# Substitutions in a nanobody against FliT

The target is the flagellar protein FliT from Bacillus.

Target sequence: MSQVQEIYDLTTRLYELLKVEGTNEERDVVIPEVDLLLIKRQELLDQLKDPFSDEEKLMGQEIIEMNRVIDEKMVHLKSTIQADINKLKKQKSSNEKYTNPYKNVSLDGTFFDKKK

Starting nanobody, numbered sequentially along the chain: QVQLVESGGGSVQAGGSLRLSCVASGDTDSIHALGWFRQAPGKEREGVAALFRNFDYTYYADSVKGRFTVSLDNAKNTVYLQMNSLKPEDTALYYCAAGKDFLYLSFNDENFDYWGQGTQVTVSA

Predicted starting complex, target first:
Amino acid sequence: MSQVQEIYDLTTRLYELLKVEGTNEERDVVIPEVDLLLIKRQELLDQLKDPFSDEEKLMGQEIIEMNRVIDEKMVHLKSTIQADINKLKKQKSSNEKYTNPYKNVSLDGTFFDKKK
Amino acid sequence: QVQLVESGGGSVQAGGSLRLSCVASGDTDSIHALGWFRQAPGKEREGVAALFRNFDYTYYADSVKGRFTVSLDNAKNTVYLQMNSLKPEDTALYYCAAGKDFLYLSFNDENFDYWGQGTQVTVSA
């Protein structure tokens, strides 16, 4: 099956990962997996070429619909992470140092920053 | 290179209709998405409607769904935006945009390669 099928499978996995609200510990495991899936999906999107079969066109439409939900969930997740970072800074303000559990996760323009 | 030229903007009373046109020229075979964005004064530019040729998919922003229709005339290389039941909130500068990617997961202005100059739509209460 085609690159469209592979994109569909990756999008389905993203959808399922982001559907379940988890604890902070579960979130720490989910974030790296989401980032990996987004990178893999973007690589396939970059290689995508016409022509497309009728079945592939329908899968493409489903990918777009799933991605709307994925994007909503990622916005919520980013907001939650930022709130946790702000809370940790306040809790650690009396110390000269603190440990950011999200230090390996970029929150600039690259965290969850994939193109379609 | 692709050039996009919009026309059909103007002033209309609330409840009225307008049809925008965007003529594409140049290497139009490389274009796989055609659509419309708008920017109201003091607001960010937002996606309105688009056609994605390769997947027979049409996008509409929730705020215009049921009122606006995007369509394409391949013989004229022209994309249209039919705007019905217009509201004062639809007042904006409307831009035609075109993209070279085969599949768009979101309708963001960052993902579009070519832009028109815009045509003003003003809807009076």

All structures and effects described here come from computation, and none has been measured by experiment.

Step 1. The starting binder receives N54G+L103I. In CDR2, N54 rests against the target's F52, while L103 in CDR3 lies on the target's L45, L48 and I64. The pair is expected to enhance affinity and becomes the running best. G54 makes little contact, but I103 reaches the target's R41, L45, I63, I64 and N67, with a backbone hydrogen bond to N67. The binder's Y104 also gains a hydrogen bond to the target's Q42, although a few contacts elsewhere are lost. Isoleucine's branched shape may suit this helical surface, but glycine's contribution cannot be separated from it.

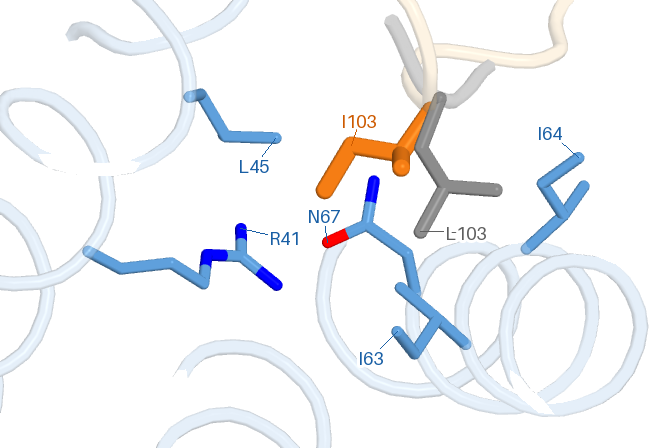
L103I among the target's R41, L45, I63, I64 and N67, with the old binder laid onto the new pose, the old side chain gray, the new one orange and target residues blue. These views use one predicted model apiece and draw its polar contacts as dashes; the text counts only contacts that most of the models share.

Step 2. F52W+G54L changes CDR2, where the binder's F52 contacts the target's I64 and G54 only grazes the target's F52 and K57. This is predicted to be severely damaging, and the running best stays. No reliable binding arrangement emerges. Both substitutions add bulk, so crowding is a plausible cause.

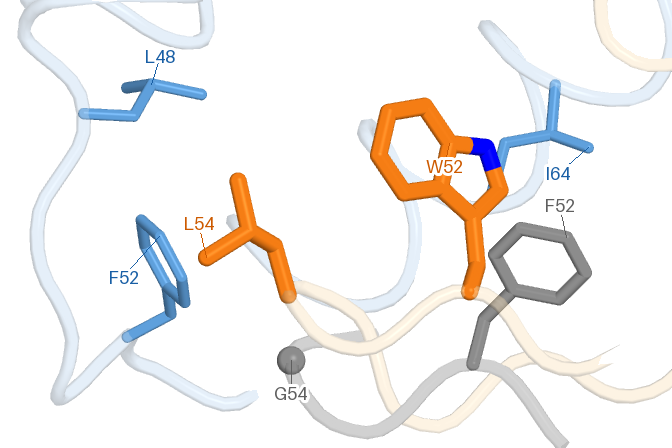
The binder's F52W and G54L beside the target's L48, F52 and I64.

Step 3. Next comes Y57E+Y104L+F112Y. Y57 in CDR2 lies along the target's Q61, I64 and E65 and hydrogen-bonds to E65. Y104 in CDR3 bonds to the target's Q42 and touches N67 and K114, while F112 has no steady partner. The combination is expected to reduce affinity sharply. The complex cannot be modelled with confidence, perhaps because both loops lose a tyrosine that provides surface contact and a hydrogen bond.

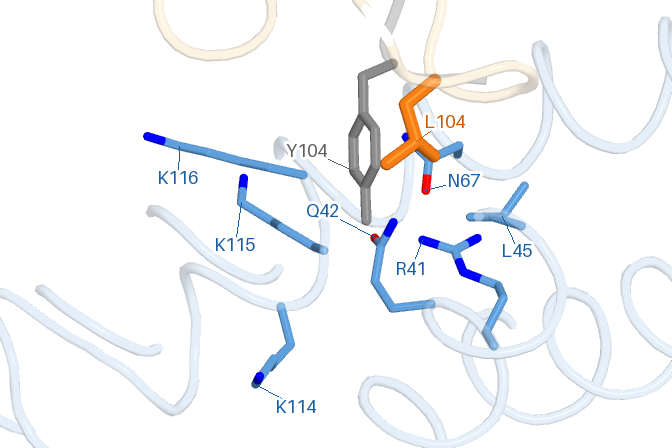
Y104L near the target's R41, Q42, L45, N67 and K114 to K116.

Step 4. In D56G+N111D, the old D56 of CDR2 forms a salt bridge with the target's K57, and N111 of CDR3 brushes the target's K115. The prediction is a large drop in affinity, with no dependable placement of the binder. Glycine cannot form the salt bridge and may loosen the loop, although neither substitution is tested alone.

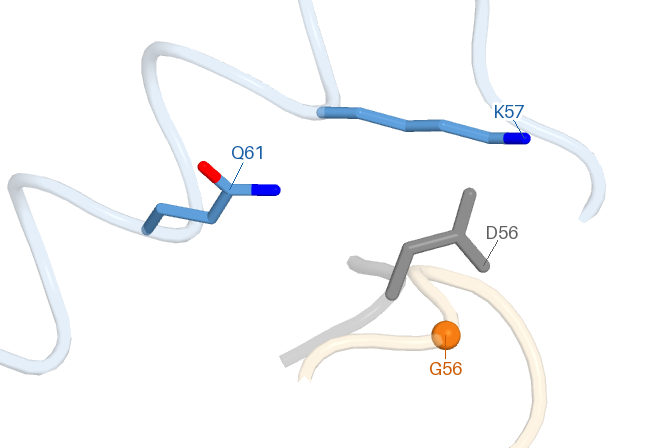
D56G by the target's K57 and Q61, with the variant laid onto the earlier pose.

Step 5. F55Q+Y57K+E110V alters both loops. F55 in CDR2 covers the target's F52, G60 and I64, and its backbone bonds to Q61. Y57 lies over the target's Q61, I64 and E65, and E110 in CDR3 touches the target's K115. These substitutions are predicted to be highly damaging, and the binder finds no convincing position. Lysine might seem a good partner for the target's E65, but flexible polar side chains probably cover the surface around I64 less well than rings do.

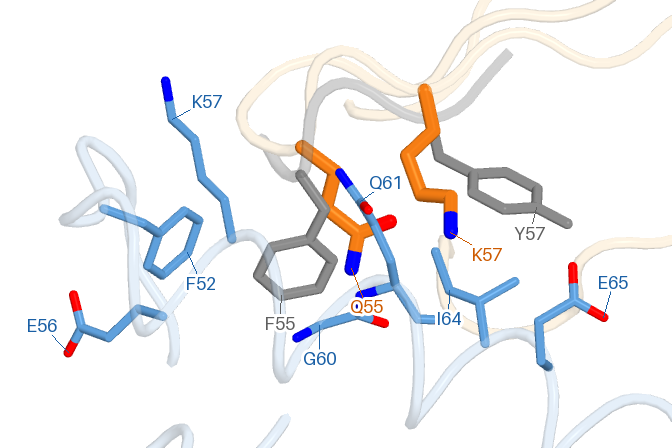
F55Q and Y57K near the target's F52, G60, Q61, I64 and E65, with the variant laid onto the earlier pose.

Step 6. F55M+Y57L+Y104F replaces the CDR2 rings beside the target's I64 and removes the hydroxyl from Y104, the partner of the target's Q42. Affinity is expected to fall steeply. Again there is no trustworthy complex to inspect. All the new side chains are hydrophobic, which suggests that hydrophobicity is not enough and that ring shape, tyrosine hydrogen bonds or both matter.

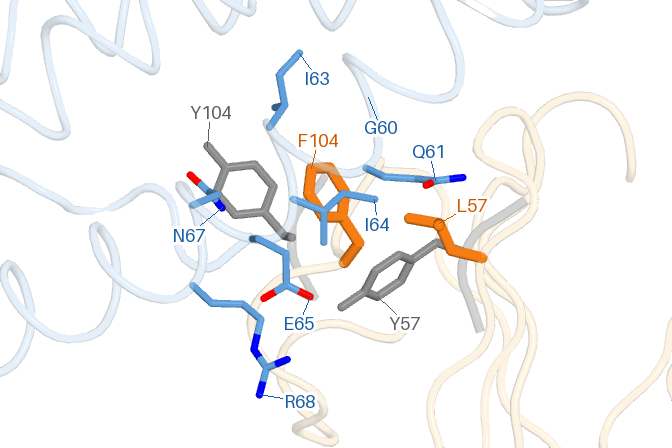
Y57L and Y104F near the target's Q61, I64, E65 and N67, with the variant laid onto the earlier pose.

Step 7. This step makes G54K+F102W+Y104E. G54 is at the edge of contact, F102 in CDR3 rests on the target's L48 and F52, and Y104 meets the target's Q42, N67 and K114. The set is predicted to be damaging. K54 bonds to the backbone of the target's L48 and touches its F52, and W102 lies on the target's L45 and L48, but E104 holds nothing steadily. The binder shifts, taking I103 off the target's I63 and I64, and L105 off I64. The new contacts apparently do not repay this loss of hydrophobic packing.

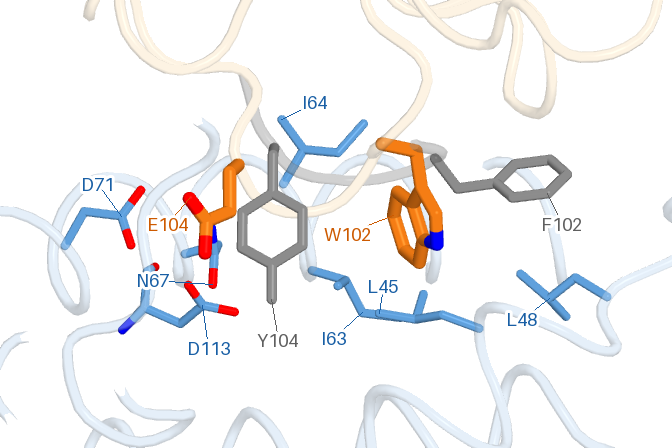
F102W and Y104E with the target's L45, L48, I63, I64, N67 and D71.

Step 8. Y57E is made alone, replacing the tyrosine that spans the target's Q61, I64 and E65. It is expected to reduce affinity. E57 still touches Q61 and I64, but puts a negative charge near E65 where there was a hydrogen bond. The binder's Y104 also loses its bond to the target's Q42. Repulsion and the missing ring could both contribute.

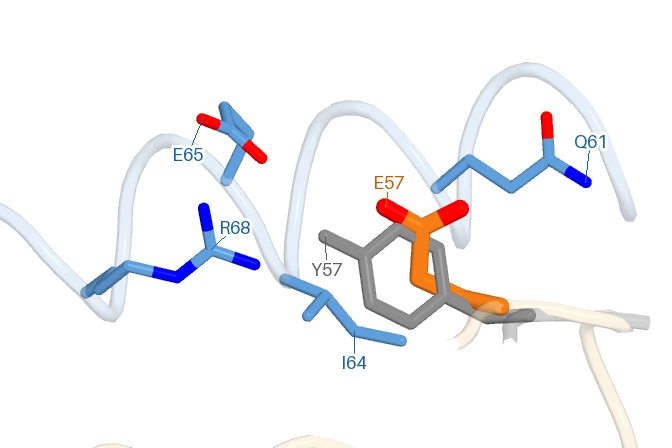
Y57E beside the target's Q61, I64, E65 and R68.

Step 9. D56E+F102Y+N111D acts on the aspartate paired with the target's K57, the ring on its L48 and F52, and the asparagine skimming its K115. The result is predicted to be advantageous and is the new running best. The binder's E56 keeps the salt bridge and regains a backbone hydrogen bond to the target's Q61 that was lost in step 1. Y102 keeps the ring contacts and bonds to the backbone of the target's L48, while D111 settles against K115. The binder's F55 and Y104 also reach the target's V4 and L45, respectively. Preserving contacts while adding polar ones probably helps, but no single substitution can take the credit.

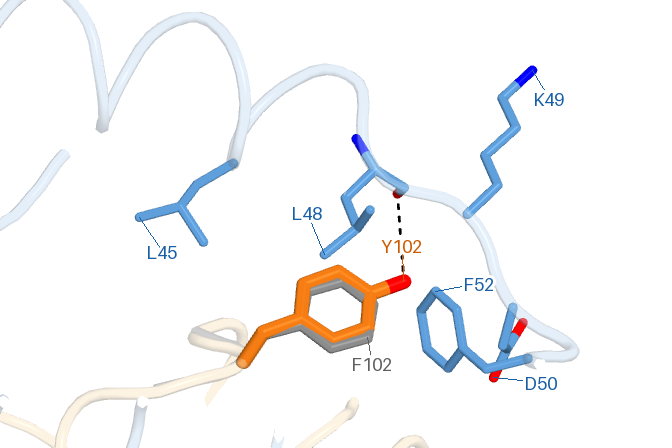
F102Y against the target's L45, L48, K49, D50 and F52.

Step 10. I103L+Y104P changes neighbors in CDR3. I103 contacts the target's R41, L45, I63, I64 and N67, and Y104 its Q42, L45, N67 and K114. A reduction in affinity is expected. L103 keeps the hydrophobic partners and adds the target's G60, but leaves R41 and N67. P104 offers only a backbone bond to N67, and the binder's Y102 loses its bond to the target's L48. Proline probably reshapes the loop as well as removing the ring, so leucine's own effect is unclear.

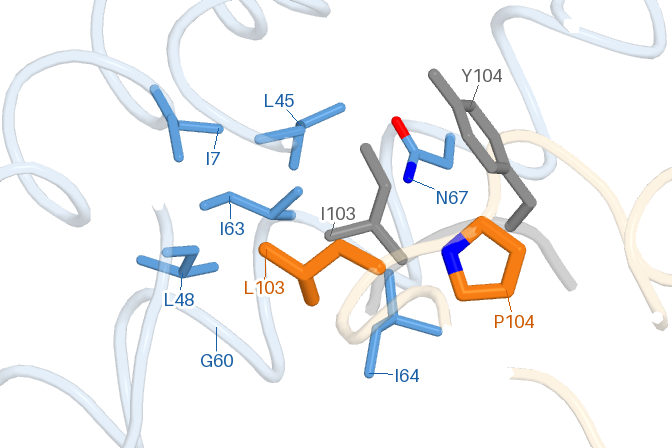
I103L and Y104P near the target's L45, L48, G60, I63, I64 and N67.

Step 11. Y57E is now made on the step 9 design, where Y57 still lies on the target's Q61 and I64 and bonds to E65. The substitution is predicted to be damaging here too. E57 keeps only Q61 and I64, the binder's Y102 and Y104 lose their hydrogen bonds, and its D101 comes near the target's similarly charged D46. No close approach to E65 appears this time, so losing the tyrosine explains both results better than direct repulsion does.

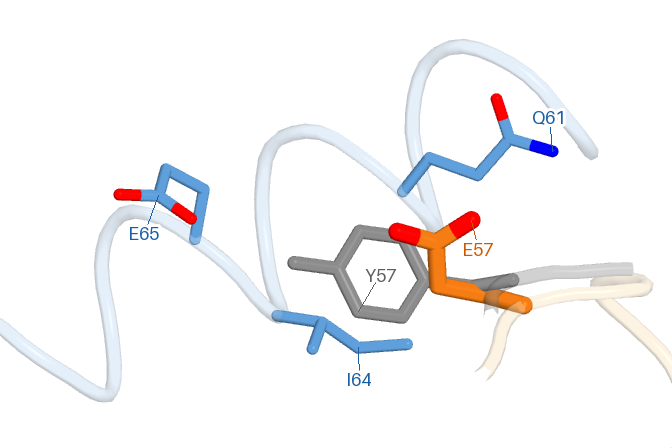
Y57E with the target's Q61, I64 and E65.

Step 12. K100S shortens a CDR3 residue that has no steady contact with the target. It is expected to reduce affinity. S100 has no partner either, yet the binder's Y102 and Y104 lose their hydrogen bonds and I103 leaves the target's I64. The lysine may support the loop's shape indirectly.

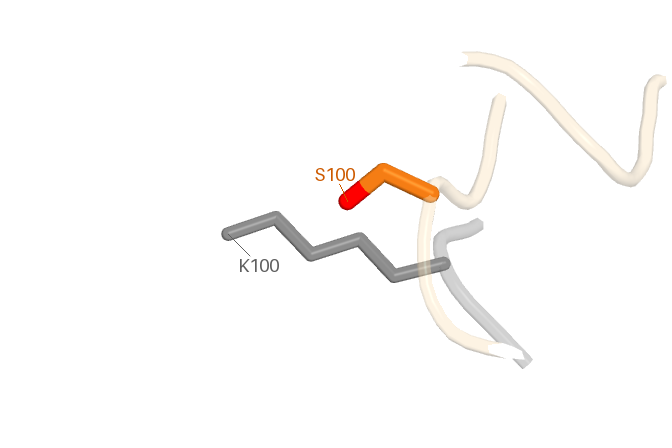
K100S, with no target residue close enough to be drawn.

Step 13. I103N+L105Y replaces the isoleucine set among the target's L45, I63 and I64 and the CDR3 leucine touching the target's I64 and R68. The pair is predicted to be very damaging, and the modelled complex becomes unreliable. Asparagine would put a polar amide on a hydrophobic patch, and tyrosine may be too large at 105. Either could be responsible.

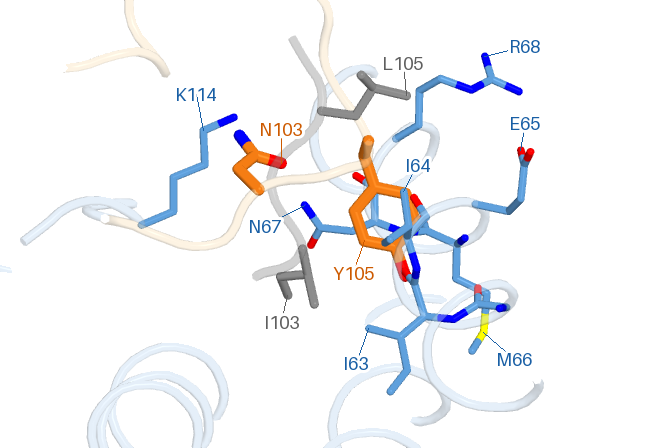
I103N and L105Y near the target's I63, I64, N67 and R68, with the variant laid onto the earlier pose.

Step 14. The substitutions are E56P+Y59V+D111W. The binder's E56 engages the target's K57 and Q61, Y59 in CDR2 leans on the target's R68, and D111 touches its K115. Together they are expected to reduce affinity greatly, and no credible arrangement is found. Proline has neither a charge nor a backbone NH, valine lacks a ring to lay against arginine, and tryptophan adds bulk. Any of these might be the cause.

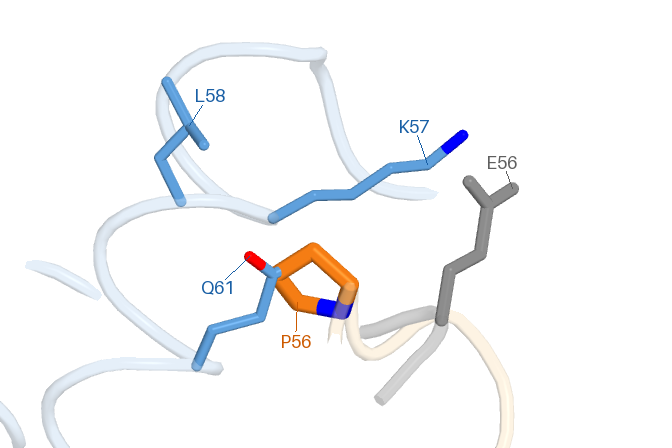
The binder's E56P near the target's K57, L58 and Q61, with the variant laid onto the earlier pose.

Step 15. D101N neutralizes a CDR3 aspartate that only just reaches the target's K115. This is predicted to be advantageous, and the variant becomes the running best. N101 has no steady partner, the binder's Y104 leaves the target's L45, and E110 loses a backbone bond to K115, so the contacts do not explain the gain. Removing a charge that can approach the target's D46, as in step 11, is one tentative explanation.

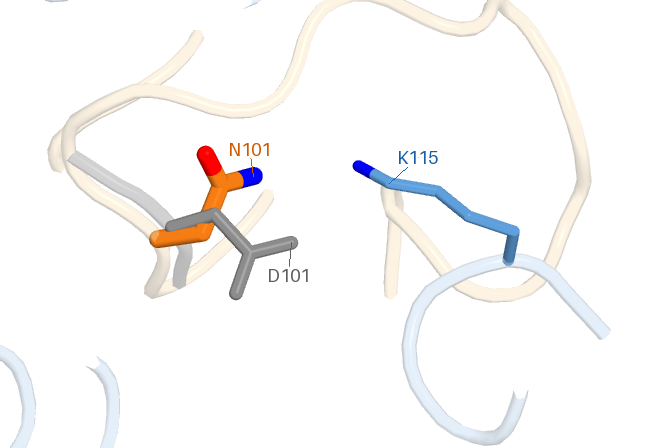
D101N near the target's K115.

Step 16. Y104L+D113A changes CDR3, where Y104 bonds to the target's Q42 and touches N67, K114 and K115, and the binder's D113 makes no steady contact. Affinity is expected to decline. L104 merely brushes the target's R41, N67 and K114, and A113 stays out of contact. The binder's Y102 loses its bond to the target's L48, and new contacts with the target's K49 and D71 apparently fail to compensate.

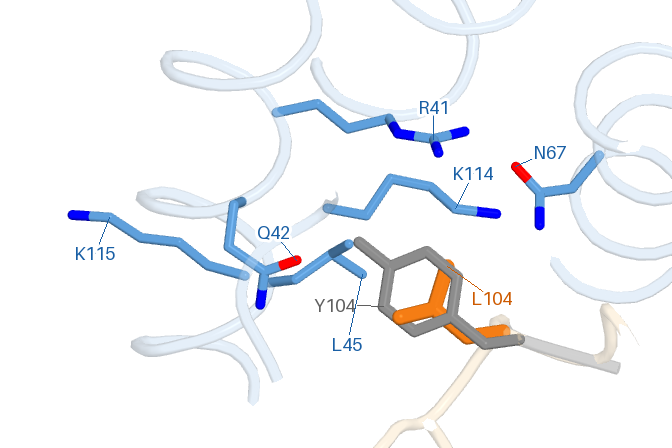
Y104L among the target's R41, Q42, L45, N67, K114 and K115.

Step 17. Y104L is made by itself, removing the same tyrosine from between the target's Q42, N67, K114 and K115. It is predicted to be damaging. L104 keeps only a faint contact with N67, and the binder's E110 leaves the target's K116. This substitution therefore suffices for a predicted loss, probably because leucine lacks tyrosine's reach and hydroxyl.

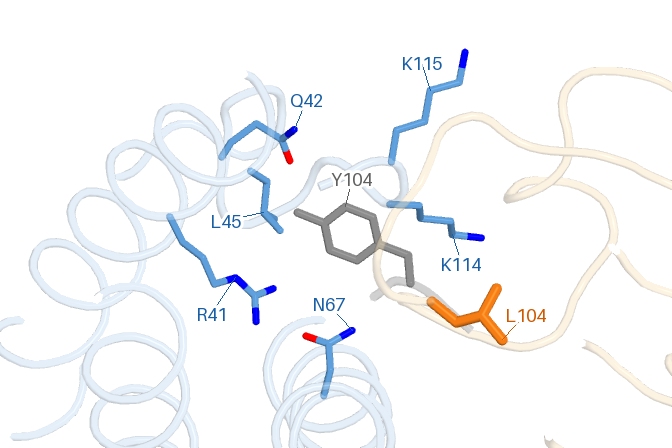
Y104L alone, with the target's R41, Q42, L45, N67, K114 and K115.

The overall best is the step 15 design, carrying N54G+D56E+D101N+F102Y+L103I+N111D. It is expected to have much higher affinity than the starting binder, although its interface is modelled with only moderate confidence.

Final sequence: QVQLVESGGGSVQAGGSLRLSCVASGDTDSIHALGWFRQAPGKEREGVAALFRGFEYTYYADSVKGRFTVSLDNAKNTVYLQMNSLKPEDTALYYCAAGKNYIYLSFNDEDFDYWGQGTQVTVSA

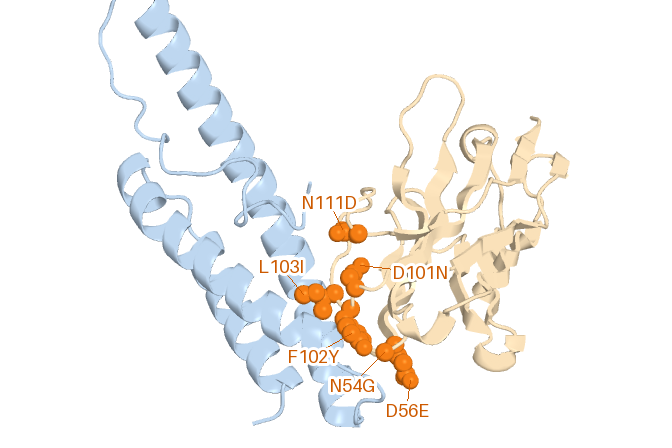
The whole final complex, with the target pale blue, the binder pale orange and side chains that differ from the start as orange spheres.

The predictions favor a binder that covers the target's hydrophobic surface around L45, L48, F52, I63 and I64. In the best design, the binder's F52, F55 and Y57 gather around I64, and I103 lies against L45, I63 and I64. Rings in CDR2 and a branched hydrophobic side chain at 103 appear to suit this surface.

Around it, the predictions favor tyrosines that both pack and hydrogen-bond: Y57 to the target's E65, Y102 to the backbone of its L48 and D50, and Y104 to its Q42. Single substitutions support Y57 and Y104 most directly. The best design also keeps an acid at binder position 56 for the target's K57, Y59 and L105 against the target's R68, and E110 against its K116. Away from steady contact, lysine is preferred to serine at 100 and asparagine to aspartate at 101.

The clearest things to avoid are glutamate at binder position 57 and leucine at 104. On the weaker evidence of combined substitutions, the predictions also disfavor added bulk at 52 and 54, loss of the ring at 55, glycine or proline at 56, and a polar side chain at 103.